A site built mostly from loops offers a binder few large hydrophobic side chains to bury. On this target, a D-isomer specific 2-hydroxyacid dehydrogenase NAD-binding domain-containing protein from Gammaproteobacteria, a 71-residue helical minibinder faced glycine, alanine, proline rings and exposed backbone, interspersed with charged groups. All structures and effects described here were computed, and none was measured in an experiment.

Target sequence: MALLFSYAGADPESWRREFAKHLPDLDFRVFPDVGDPAEIEFVALWMHPVGDLRHYPNLKAILSFGAGVEHIIRDPELPAGVPIVRLVDDLVVRDMAMHAVHWVIHFHRNYHLYQQDQPKKLWRRHPHRDPAQRRVGFLGMGAMGAVAAKFVRDLGFSVSGWGRDPVNVEGVEFYQGDESLAAFLQQTDILINVLPLTPATENLLNAERFAQLPAGACVINISRGPILVENDLIEALDSGHLEAAALDVFRSEPLAAESPLWGHPKVFVTPHIAGINYAHSAARLMADNIKRVEAGEPPFPIYDPVRGY

Starting binder: MEEVIRELTDYMLDIFREENRRGELFAYQFFEDFTLKYRELTGNTDPDDIYDAYNKVWAKVQRRAKKMGLF

The first mutant combined Thr35Tyr in binder helix 2 with Lys66Tyr in helix 3. Thr35 had rested against the target's Pro254, and Lys66 had formed a salt bridge with its Asp33. Under these mutations, predicted affinity for the target went down, and the start remained the running best. The mutant could not be placed reliably, so crowding by the larger rings and loss of the charge pair were only possible explanations.

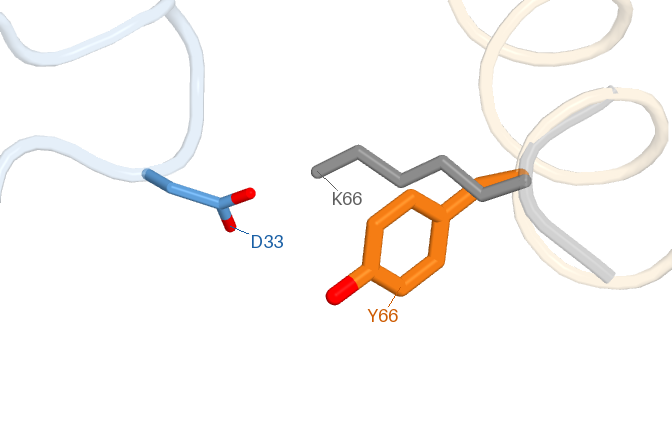
Lys66Tyr is overlaid on the earlier design's pose beside target Asp33, with the old side chain gray, the new one orange and the target residue blue. The close-ups each come from a single predicted structure, whose polar contacts are dashed; the description keeps to bonds found in a majority of the models.

Glu32Ala in helix 2 was paired with Trp58Tyr in helix 3. The glutamate had touched target Pro254, while the tryptophan had covered target Ala8 and Gly9. In this binder, the pair reduced predicted binding and was dropped. No dependable model of the complex emerged. A smaller ring might have covered that loop less well, but its effect was not isolated.

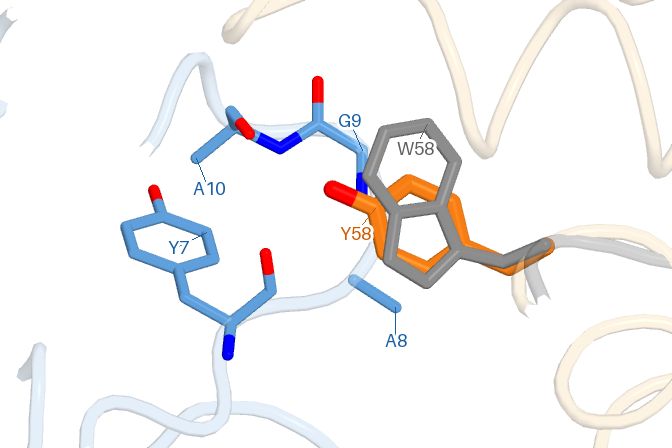
Trp58Tyr is overlaid on the earlier pose near target Tyr7, Ala8, Gly9 and Ala10.

Glu32Ala was also made alone, shortening the side chain beside target Pro254. Following this mutation, the binder was predicted to bind more weakly, and the start was retained. The binding geometry was again uncertain, so contacts offered no explanation, but in this background the alanine was enough to cause a loss.

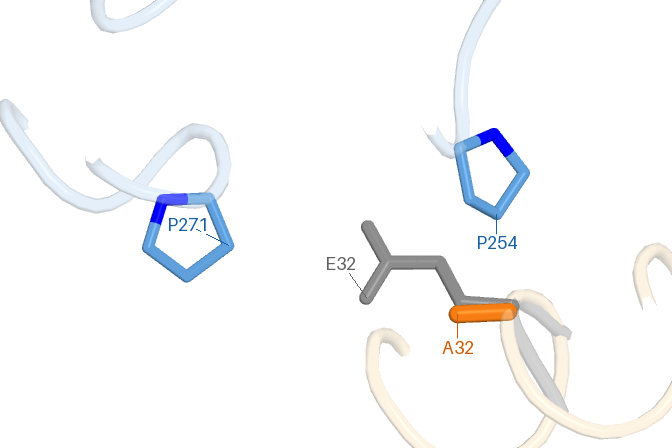
Glu32Ala is overlaid on the earlier pose near target Pro254 and Pro271.

Gln62Tyr replaced a helix 3 glutamine that had hydrogen-bonded to the backbone of target Phe31. Under this mutation, computed affinity rose sharply, and the mutant became the running best. The tyrosine lay against target Val30 and Pro32 and hydrogen-bonded to Asp33, probably suiting this patch because it offered both a nonpolar face and a polar tip. Elsewhere, binder Phe71 reached target Glu13, while binder Ala27 and Tyr28 left target Gly9 and Trp46, respectively.

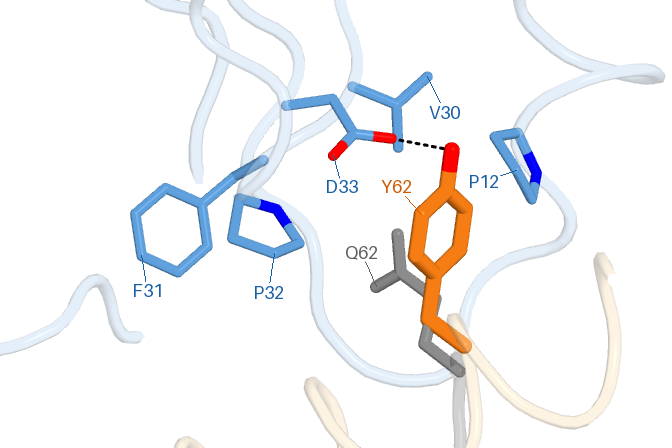
Gln62Tyr is shown with target Pro12, Val30, Phe31, Pro32 and Asp33.

On the Tyr62 background, Glu32Ala was combined with Tyr54Phe in helix 3. Glu32 had touched target Pro254 close to the similarly charged Glu253, and Tyr54 had contacted target Ala8 and hydrogen-bonded to its backbone. In this binder, the pair hardly altered modelled binding and was not kept. Both new residues preserved the packing, and binder Tyr28 moved from target Ile276 to His272 and a hydrogen bond with Glu253. Relief of charge repulsion may have offset the lost backbone bond.

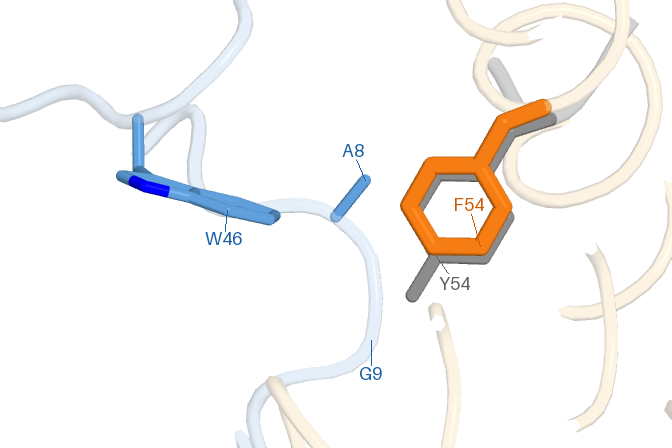
Tyr54Phe is shown with target Ala8, Gly9 and Trp46.

Phe26Leu changed a binder loop residue that had only grazed target Gly9. Following it, the binder was expected to bind about as strongly as before, so Phe26 stayed. The leucine made no lasting contact. Binder Ala27 and Tyr28 regained target Gly9 and Trp46, while contacts with target Trp15 and Ile276 lapsed. The phenyl ring apparently contributed little.

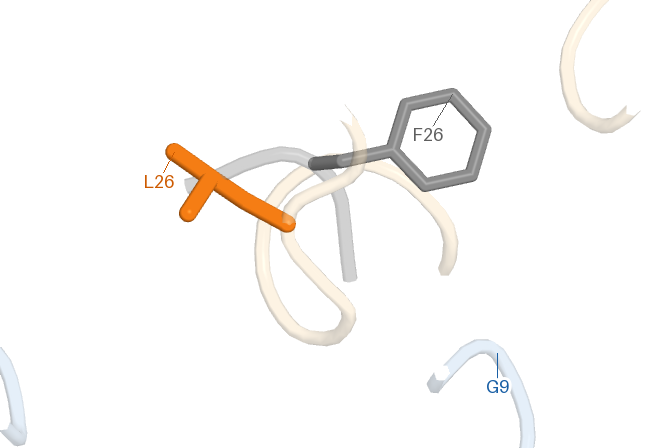
Phe26Leu is shown with target Gly9.

Tyr28His in helix 2 came with Tyr62Leu. Tyr28 had touched target Ile276 and hydrogen-bonded to Asn277, and Tyr62 had engaged target Val30, Pro32 and Asp33. Predicted affinity fell under this pair, and both tyrosines were retained. His28 merely brushed target Tyr7, and Leu62 lay against target Pro12, although binder Trp58 added target Ala10. Losing the Tyr62 contacts was a likely cause, though the histidine could have shared the blame.

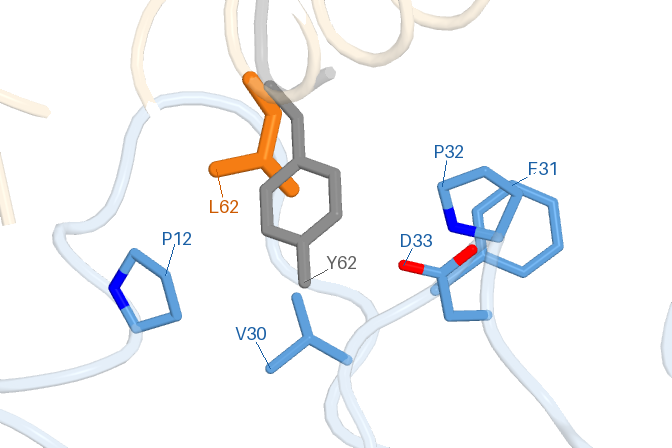
Tyr62Leu is shown with target Pro12, Val30, Phe31, Pro32 and Asp33.

Asp48Ser changed the helix 3 residue that had formed a salt bridge with target Arg74. In this binder, it left computed binding essentially unchanged and was not adopted. The serine had no persistent partner, and binder Tyr54 picked up target Met47. The bridge was probably worth little, as often happens when water competes for both charges.

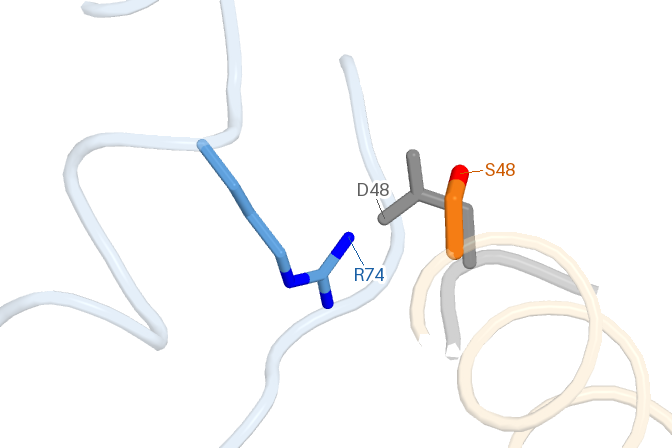
Asp48Ser is shown with target Arg74.

Tyr51Arg and Ala59Val both lay in helix 3, where Tyr51 had leaned on target Met47 and Arg74 and Ala59 had scarcely reached target Pro32. Following these mutations, the binder was predicted to bind more strongly, and both entered the running best. Arg51 touched target Met47 and Val50 and hydrogen-bonded to His48 and the backbones of His48 and His71, despite the nearby positive charge of Arg74. Val59 settled against target Pro32. Elsewhere, packing was gained at target Gly9, Trp46 and Asp33 and lost at Trp15 and Ile276. The new hydrogen bonds, the fuller cover of the proline, or both could have produced the gain.

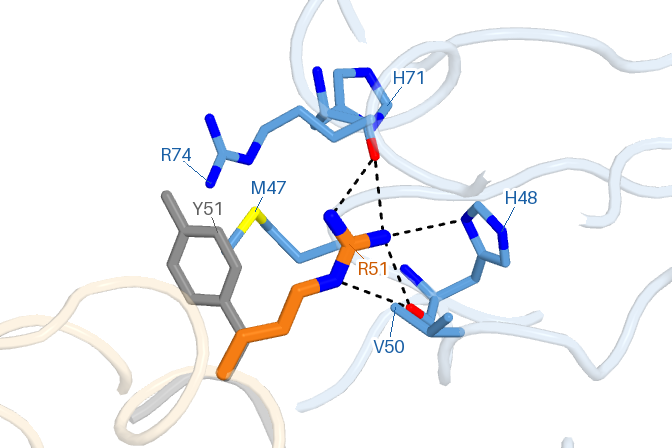
Tyr51Arg is shown with target Met47, His48, Val50, His71 and Arg74.

Leu25Ile in the binder loop accompanied Asn55Ser in helix 3. Leu25 had lacked a regular partner, whereas Asn55 had touched target Pro49 and hydrogen-bonded to the Met47 backbone. Under this pair, modelled affinity held steady, and the running best stood. Ile25 skimmed target Gly9 and Ala10, Ser55 kept only the proline contact, and binder Val59 added target Phe31. The asparagine's hydrogen bond therefore seemed dispensable.

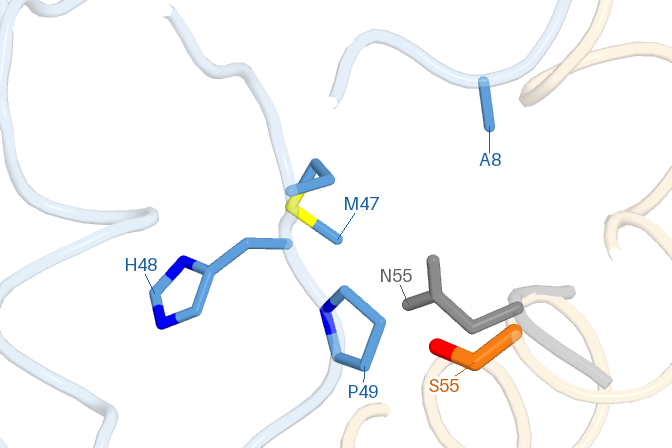
Asn55Ser is shown with target Ala8, Met47, His48 and Pro49.

Arg39Tyr in helix 2 was made with Arg51Leu. Arg39 had hydrogen-bonded to target Ser252 and the backbones of Glu253 and Pro254, and Arg51 to target His48 and His71. In this binder, the exchange made little difference to predicted binding, and both arginines stayed. Tyr39 made only glancing contact with target Glu258, while Leu51 sat against target Met47 and Arg74. Removing the repulsion with Arg74 may have compensated for the lost bonds, and neither arginine appeared essential.

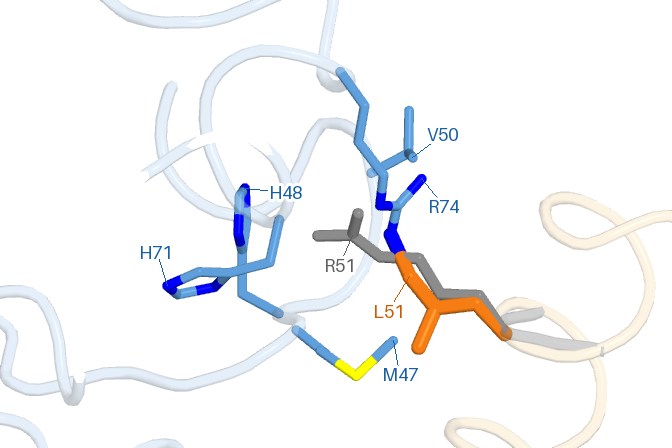
Arg51Leu is shown with target Met47, His48, Val50, His71 and Arg74.

Tyr28Asn and Trp58Met replaced two aromatic residues. Tyr28 had contacted target Tyr7 and Trp46 and hydrogen-bonded to Asn277, and Trp58 had spanned target Ala8 and Gly9. Following the pair, the binder was expected to bind more weakly, and neither mutation was kept. Asn28 hardly reached the two target rings, and Met58 held only target Ala8. New contacts from binder Glu24 and Leu25 to target Asp11, Ser14 and Trp15 did not make up the difference, suggesting that a broad ring mattered at one or both positions.

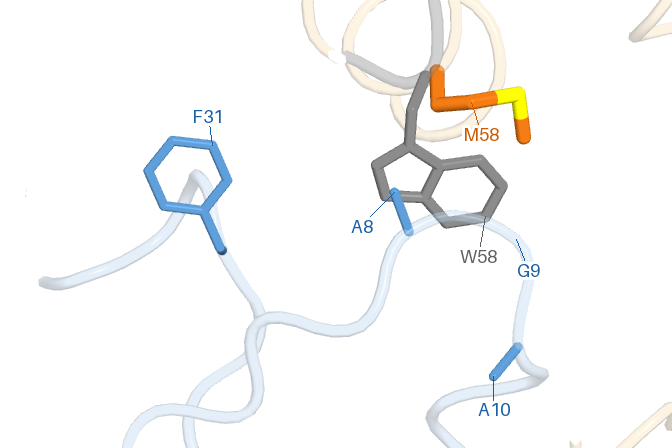
Trp58Met is shown with target Ala8, Gly9, Ala10 and Phe31.

Leu25Phe and Phe26Val altered adjacent binder loop residues, neither of which had touched the target consistently. Under these mutations, computed affinity stayed about level, so the running best was unchanged. Phe25 lay across target Gly9 and Ala10, and Val26 remained unengaged. The added packing evidently brought no net benefit, for reasons the contacts did not reveal.

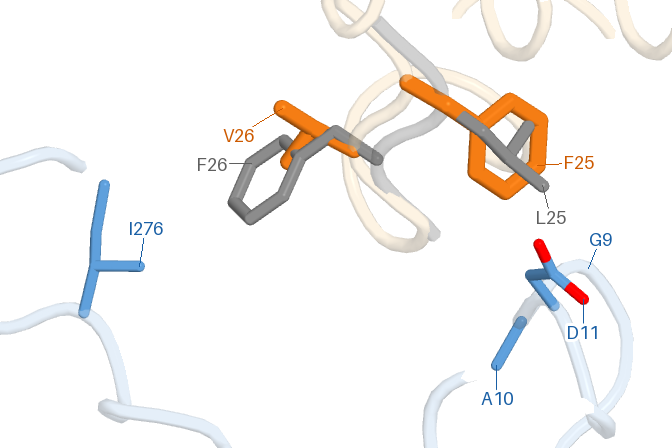
Leu25Phe and Phe26Val are shown with target Gly9, Ala10, Asp11 and Ile276.

Asn20Ile in helix 1 was combined with Glu32Ala. Asn20 had made no sustained contact, and Glu32 still sat on target Pro254 near Glu253. In this binder, the pair boosted predicted binding and was carried forward. Ile20 met target Asp11, Ala32 kept the proline contact, and binder Leu25 reached target Gly9. Binder Tyr28 again touched target His272 and hydrogen-bonded to Glu253. Removing the carboxylate plausibly let the tyrosine approach, but Glu32Ala had been unfavorable alone in the start and neutral alongside Tyr54Phe. Any benefit from it presumably depended on context, and it could not be separated from that of Ile20.

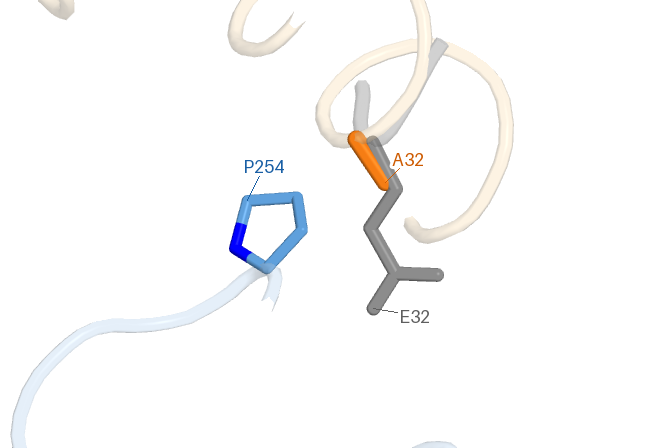
Glu32Ala is shown with target Pro254.

Arg51Met was paired with Tyr62Arg. Arg51 had touched target Met47 and Val50 and bonded to His48 and His71, while Tyr62 had covered target Val30, Pro32 and Asp33. Following these mutations, the binder was predicted to bind far more weakly, and the mutant was set aside. Its position on the target was too uncertain to assign contacts. Since leucine had been tolerated at binder position 51, suspicion fell mainly on the loss of Tyr62, though neither change was tested alone.

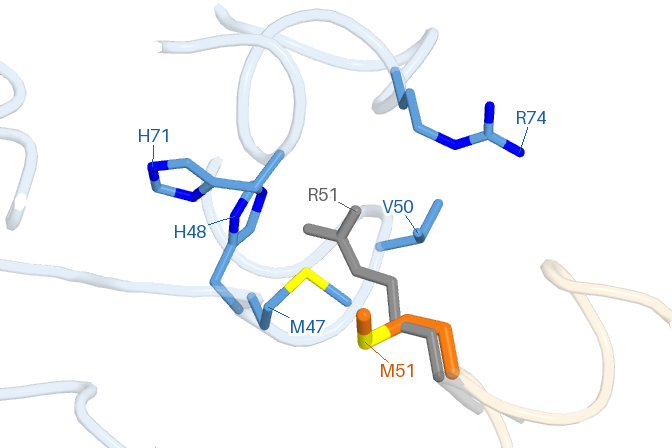
Arg51Met is overlaid on the earlier pose near target Met47, His48, Val50, His71 and Arg74.

The best design overall carried Asn20Ile, Glu32Ala, Tyr51Arg, Ala59Val and Gln62Tyr. Its interface was modelled with confidence, and its predicted binding was far better than that of the start.

Final binder: MEEVIRELTDYMLDIFREEIRRGELFAYQFFADFTLKYRELTGNTDPDDIRDAYNKVWVKVYRRAKKMGLF

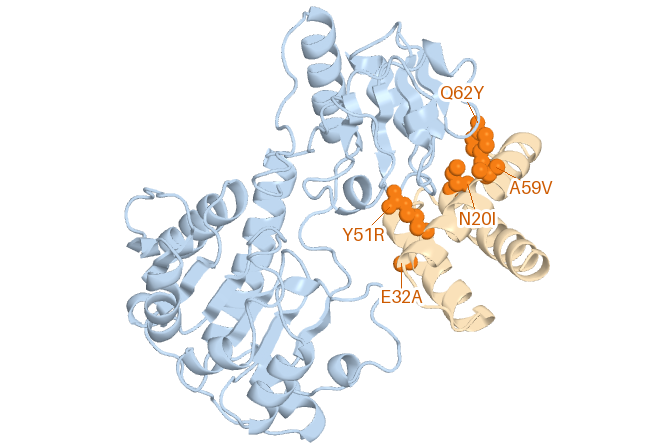
The final complex is shown with the target pale blue, the binder pale orange and the side chains that differ from the start as orange spheres.

The predictions favored aromatic faces laid over this target's loops. The clearest case was tyrosine at binder position 62, covering target Val30 and Pro32 while bonding to Asp33. Paired mutations also supported keeping binder Trp58 over target Ala8 and Gly9, and binder Tyr28 beside target Trp46. On the binder, Val59 was favored together with Arg51, although leucine at 51 served about equally in one combination, and the nonpolar Ile20 was favored together with a small, uncharged residue at 32.

The predictions were largely indifferent to the loop substitutions at binder positions 25 and 26 and to the polar contacts from 39, 48 and 55. They disfavored the mutants that replaced Tyr28, Trp58 or Tyr62, the one that put tyrosines at both 35 and 66, and alanine at 32 in the otherwise unchanged starting binder.